The target is the abasic site processing protein from Tissierellia.

Target sequence: MCGRYYMDIDDKEIKKIADEAENIIYPEYKNGEIFPSNVAPILIHDREDTRPILAKWGFPKWDGKGIIINARMESVHERQMFKNLASTNRCIVPASYYFEWKNEKTFKTKYMIKNPDSILYMAGLYSVVRHKDRQLSLFDDNDTDIYYTIITKNAHPSLNYIHSRMPLIFDKQYVDDYLSGKNIKELLETVKDNYVSAAVK

Starting binder sequence: MSEREEQERRFRAFLRRAAESARAAGYDDDFRPSLIEEALYYLRRGDFAPGSTAPIVVNIENDELTFDRDGNLLSIKPED

Backbone model:
Amino acid sequence: MCGRYYMDIDDKEIKKIADEAENIIYPEYKNGEIFPSNVAPILIHDREDTRPILAKWGFPKWDGKGIIINARMESVHERQMFKNLASTNRCIVPASYYFEWKNEKTFKTKYMIKNPDSILYMAGLYSVVRHKDRQLSLFDDNDTDIYYTIITKNAHPSLNYIHSRMPLIFDKQYVDDYLSGKNIKELLETVKDNYVSAAVK
Amino acid sequence: MSEREEQERRFRAFLRRAAESARAAGYDDDFRPSLIEEALYYLRRGDFAPGSTAPIVVNIENDELTFDRDGNLLSIKPED
Repeated sequence: MCGRYYMDIDDKEIKKIADEAENIIYPEYKNGEIFPSNVAPILIHDREDTRPILAKWGFPKWDGKGIIINARMESVHERQMFKNLASTNRCIVPASYYFEWKNEKTFKTKYMIKNPDSILYMAGLYSVVRHKDRQLSLFDDNDTDIYYTIITKNAHPSLNYIHSRMPLIFDKQYVDDYLSGKNIKELLETVKDNYVSAAVK
Repeated sequence: MSEREEQERRFRAFLRRAAESARAAGYDDDFRPSLIEEALYYLRRGDFAPGSTAPIVVNIENDELTFDRDGNLLSIKPED
């Protein structure tokens, strides 16, 4: 499961995406470490163009008990919450690297995982939700929210020693194919095991 | 104390105890921003009012942690 990633705005490509993100709903975005519920840039297709927008990480659960930060690729076309979004509401979550935790006996080791040659283009789904009768809130005055979730798959053999799951990540040249609705199982044939990992504090 | 102020007081008390509970369960302190941001979802719904008892569910690292309203850890569901 991907539950943390990093946006390094010193990376020119990350900075360009972040600076160009449309501020339709959210006035600010998070950079550095991105946590569940943070607002961050995502890439979407809008009228045949790829455009960055700001969105909030995690879909509210229908029972009100938490948020859904990942969607499993193996069931994304079957699950009621995701199946329509998988056709019409695809996004890319850009990152410099992501974090994963390896279970040890009595503690966890945090690992940083990156592609040495490029930023990460993590596959995701997004949803636009209009709230009709929002209760009074300390921090939430928006009538509309945009949420995203990150698609996961079985980890590559080189990463499996850390955790059995990883984000679904595409090379830059396949981002538009994914966003335009190309079959994910077909696109999986383009996915490479070209990551490096390091334990971090 | 207004309703809003009481909910905010209970929210801050929850955060303190939940952080202690998660740390005791072996989670690193760098989870605190995630705990805060996800618990804000509940605060915005008014779920920290007196008498509210529904559990609070937070994603920390690879796991889904469930807390009671006082911040005690009830369960851990690992991601498979």

All complexes described here are computer models, so every binding outcome is a prediction rather than a measurement.

## Variant 1

What does S34D/E38Q do in the binder's second helix?

Result: The pair is predicted to strengthen binding greatly and becomes the running best. D34 keeps the serine's contact with target F35 and adds a salt bridge to target R4. Q38 rests against target P36 as the glutamate did, without the charge. The salt bridge is a plausible source of the gain, though the mutations are not separated here.

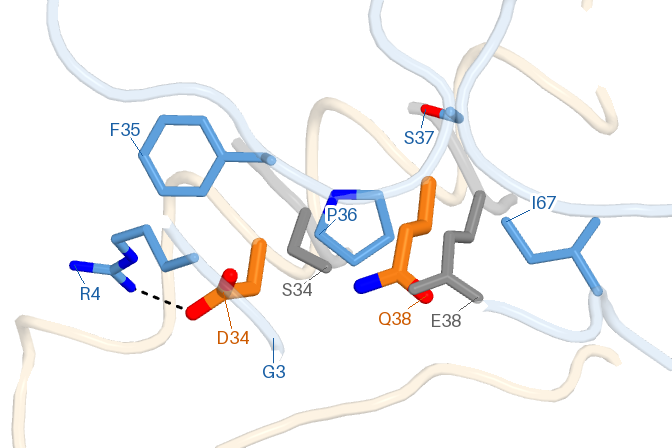
S34D/E38Q near target R4, F35 and P36, with old side chains in gray, new ones in orange and target residues in blue. Dashes in these pictures mark polar contacts in a single prediction; the text counts only contacts that most of the models share.

## Variant 2

How does R44Q, farther along that helix, fare?

Result: Predicted binding weakens sharply. R44 lies against target F139 and makes a backbone hydrogen bond to target S137, whereas the glutamine variant cannot be placed reliably. A shorter, neutral side chain may cover the aromatic ring less well.

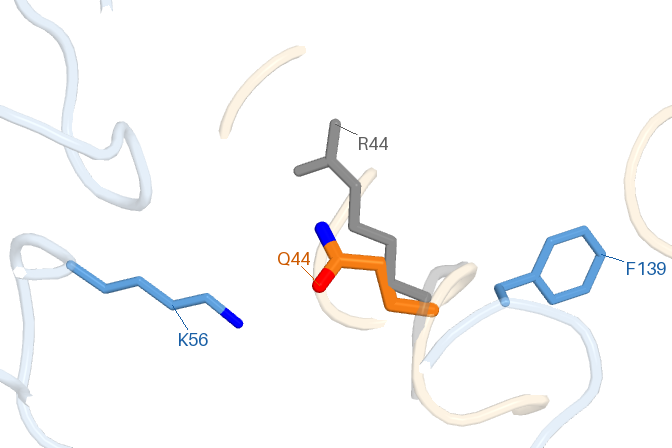
R44Q, overlaid on the earlier pose, with target K56 and F139.

## Variant 3

What happens with R45L/N62W, in the second helix and the loop between the strands?

Result: This variant is predicted to bind far more weakly. R45 hydrogen-bonds to the backbone of target G64, while N62 hydrogen-bonds to target E100 and the W101 backbone and touches H163. Leucine's side chain cannot hydrogen-bond, and tryptophan is much bulkier than asparagine. No dependable pose emerges, and either mutation could be responsible.

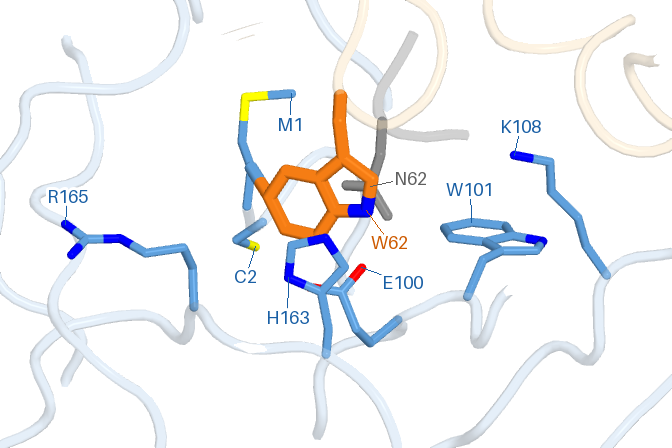
N62W among target E100, W101 and H163.

## Variant 4

What about R4A/V57D, in the binder's first helix and first strand?

Result: A large loss of binding is predicted. Binder R4 hydrogen-bonds to the backbone of target L138 and leans on F139, while V57 fits against target K65 and G66. The variant's placement is uncertain. Alanine gives up arginine's reach and aspartate puts charge into a nonpolar contact, so both may contribute.

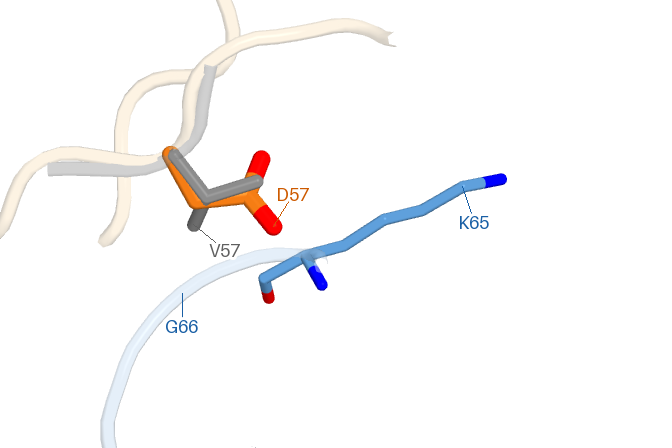
V57D, overlaid on the earlier pose, with target K65 and G66.

## Variant 5

How does the second helix respond to Y41M?

Result: The mutation is predicted to strengthen binding and joins the running best. Tyrosine touches target I67; methionine touches both I67 and S37. Binder N59 also gains a hydrogen bond to the I67 backbone. The flexible side chain may let the neighboring surfaces settle together.

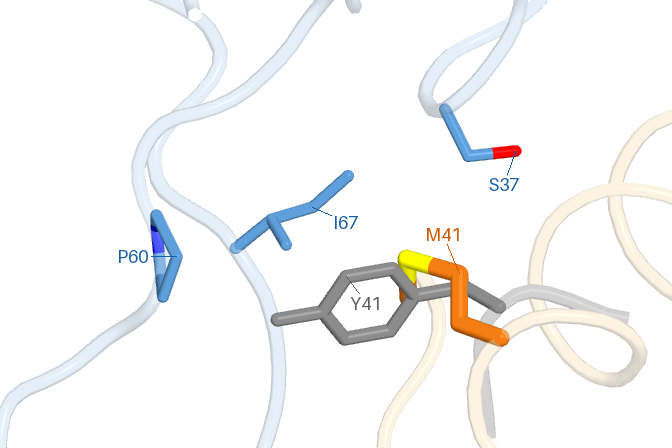
Y41M with target S37, P60 and I67.

## Variant 6

What is the effect of E3D, near the binder's N-terminus?

Result: Predicted binding is essentially unchanged, so E3 stays. The shorter aspartate loses steady contact with target L138. Binder E8 also loses its contact with target F139, and R44 its backbone hydrogen bond to target S137. These interactions appear dispensable.

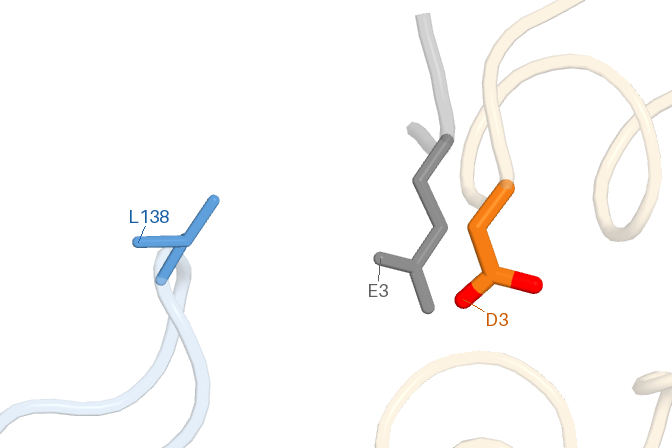
E3D beside target L138.

## Variant 7

What follows from D30N in the second helix?

Result: This is predicted to weaken binding severely. D30 forms salt bridges with target R4 and K110, plus a backbone hydrogen bond to that arginine. Asparagine has nearly the same shape but no charge, and leaves the model without a trustworthy pose. The negative charge therefore seems important, even with target E33 nearby.

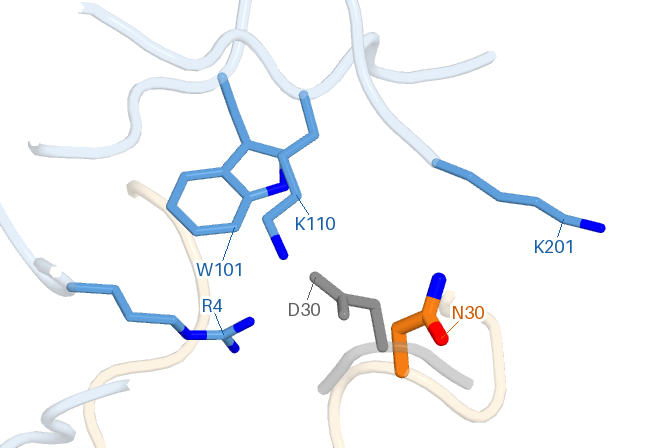
D30N with target R4, W101 and K110.

## Variant 8

Where does D34S/Y42F, also in the second helix, take the design?

Result: The pair is predicted to weaken binding and is set aside. S34 still touches target F35 but loses the salt bridge to target R4. F42 lacks the hydroxyl that bonds to the target's G66 backbone and rests on K65 instead. Binder V57 gains a backbone hydrogen bond with target K65, while several other contacts disappear. Either lost polar interaction could explain the decline.

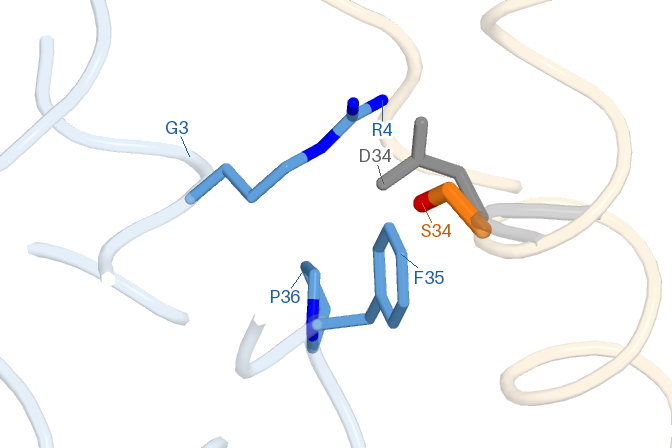
D34S with target R4, F35 and P36.

## Variant 9

What does Y27F do in the loop before the second helix?

Result: No real change in binding is predicted, and Y27 is kept. Either ring only grazes target K108, suggesting that the hydroxyl contributes little. A new hydrogen bond from binder N62 to that lysine brings no apparent benefit.

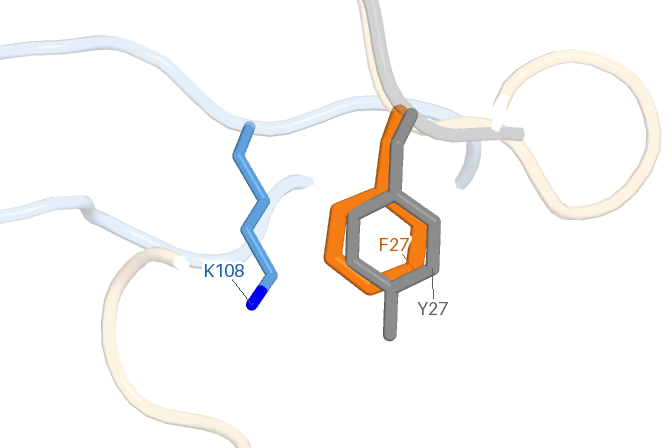
Y27F beside target K108.

## Variant 10

How does Y42L/D63S, in the second helix and second strand, compare?

Result: Binding is predicted to become much weaker. Leucine cannot replace Y42's hydrogen bond to the target's G66 backbone, nor serine D63's salt bridge to target K108. With no convincing pose and both changes made together, their shares of the loss are unknown.

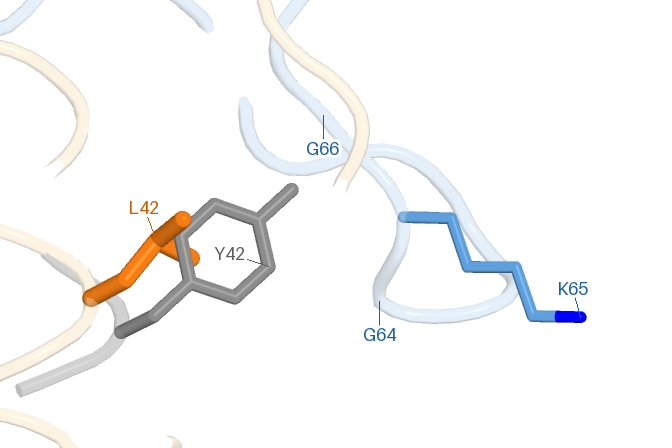
Y42L, overlaid on the earlier pose, with target G64, K65 and G66.

## Variant 11

What comes of R4Y in the binder's first helix?

Result: Predicted binding holds about level, and the arginine stays. It lies against target F139, whereas tyrosine lies against L138. Binder E3, E8 and L43 lose contacts with this same patch at no evident cost. Position 4 evidently needs no positive charge, which points toward V57D in variant 4, although alanine alone is untested.

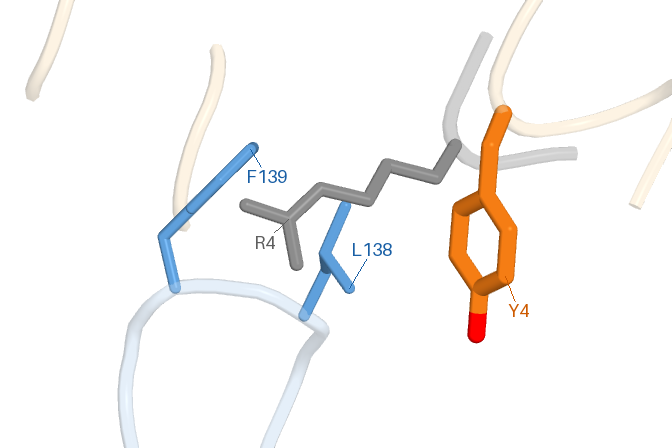
R4Y with target L138 and F139.

## Variant 12

What happens with F31A/E61M, in the second helix and the loop between the strands?

Result: Together they are predicted to strengthen binding, and both enter the running best. M61 gives up the glutamate's salt bridge to target K108 but still nestles against W101 and K108. A nonpolar chain plausibly suits the tryptophan ring and lysine's hydrocarbon stem. Binder Y27 now packs against target K108, and E79 against target R165. Neither F31 nor A31 steadily touches the target, but an indirect contribution remains possible.

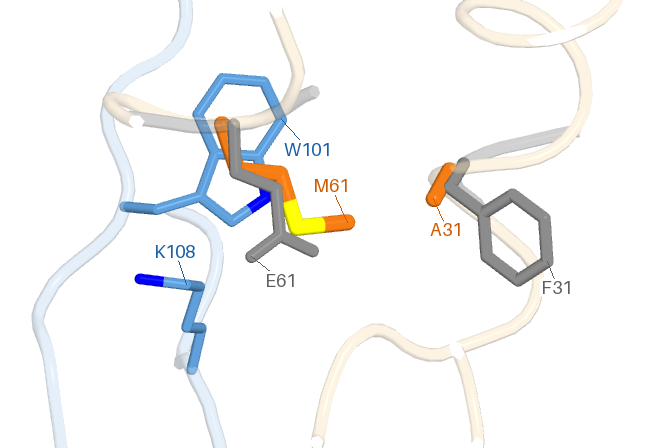
F31A/E61M with target W101 and K108.

## Variant 13

What does E3D/M41Y do across the two helices?

Result: The predicted effect on binding is negligible, so the running best stands. D3 touches target L138, where E3 had no steady contact, and Y41 keeps target I67 but loses S37. Binder Q7 gains contact with target F139 and M61 a backbone hydrogen bond to target K108, while V57 and E79 lose some packing. Methionine's earlier advantage may depend on context, or be offset by these gains.

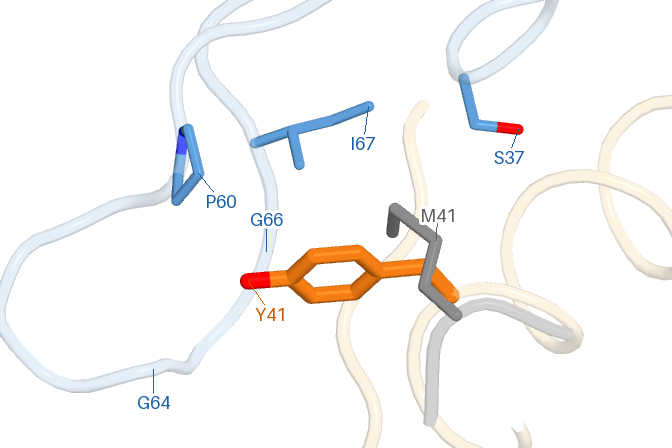
M41Y with target S37, P60 and I67.

## Variant 14

How does Q38D/R45E play out in the second helix?

Result: It is predicted to weaken binding drastically. Q38 rests on target P36, and R45 both touches target G64 and hydrogen-bonds to its backbone. Aspartate has less reach than glutamine, and glutamate cannot donate arginine's hydrogen bond. The variant finds no well-defined pose. Both replacements of R45 accompany large losses, but neither is tested alone.

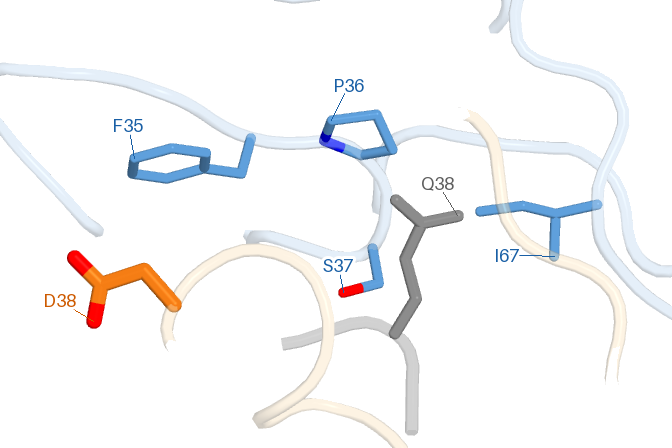
Q38D, overlaid on the earlier pose, with target F35, P36 and S37.

## Variant 15

What is the effect of Y27H/D28V in the loop before the second helix?

Result: Predicted binding falls steeply. Y27 lies against target K108, and D28 pairs with target K201. Histidine offers a smaller, more polar ring, and valine cannot form a salt bridge. Either could matter, but the modeled arrangement is too uncertain to tell.

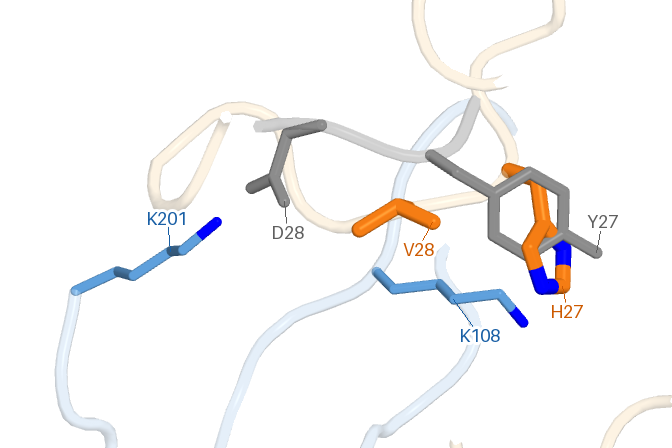
Y27H/D28V, overlaid on the earlier pose, with target K108 and K201.

## Variant 16

What does M61D/N62D do in the loop between the strands?

Result: The pair is predicted to weaken binding greatly. The binder shifts, and D61 has none of methionine's steady contact with target W101 and K108. D62 merely brushes target R79, abandoning asparagine's contacts with E100, W101 and H163. Binder E79 also loses its hydrogen bonds to target M1 and H163. Repulsion from target E100 and lost nonpolar packing are both plausible causes.

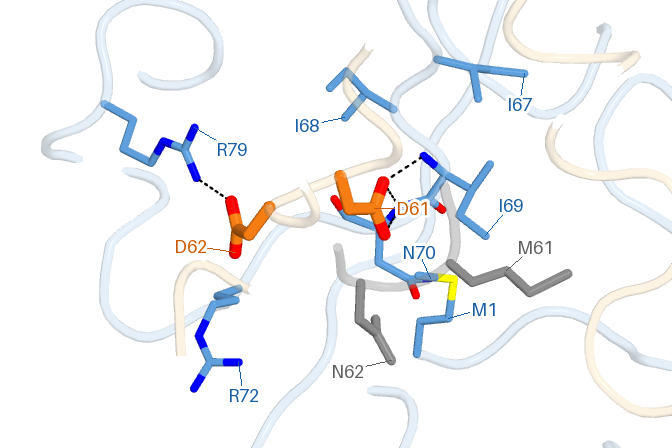
M61D/N62D with target I69, R72 and R79, the old binder overlaid on the new pose.

## What the target favors

The best design overall is variant 12, carrying F31A/S34D/E38Q/Y41M/E61M. It has a confidently modeled interface and is predicted to bind far more strongly than the starting binder.

Final binder sequence: MSEREEQERRFRAFLRRAAESARAAGYDDDARPDLIEQALMYLRRGDFAPGSTAPIVVNIMNDELTFDRDGNLLSIKPED

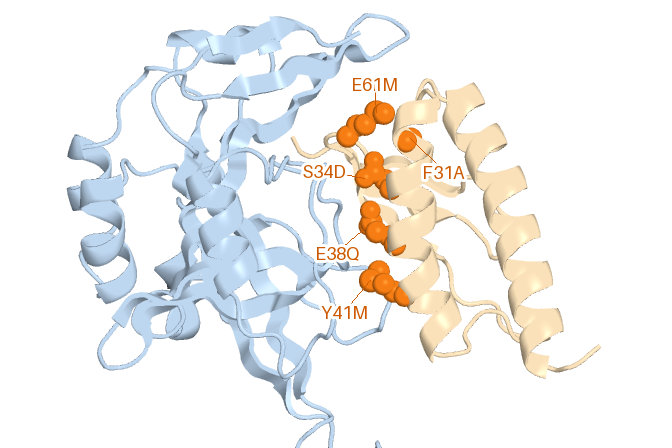
The final complex, with the target in pale blue, the binder in pale orange and side chains that differ from the start as orange spheres.

The predictions favor acidic binder residues facing the target's basic side chains. The clearest case is D30, between target R4 and K110. Paired mutations also support D34 at target R4, D28 at K201 and D63 at K108.

They favor side chains that pack closely elsewhere: binder Q38 on target P36, R44 on F139, V57 on K65 and G66, and M61 on W101 and K108. M41 suits target S37 and I67, though tyrosine can serve there. Hydrogen-bond donors appear useful at binder Y42 and R45, facing the target's G66 and G64 backbone, and a small neutral amide at N62, beside target E100 and W101. Most of these preferences rest on paired mutations.

Binder positions 3 and 4 tolerate some change, and position 27 accepts either tyrosine or phenylalanine. The predictions argue against neutralizing D30, replacing R44 with glutamine and, less certainly, stripping away hydrogen-bond donors or putting aspartate at positions 38, 57, 61 and 62.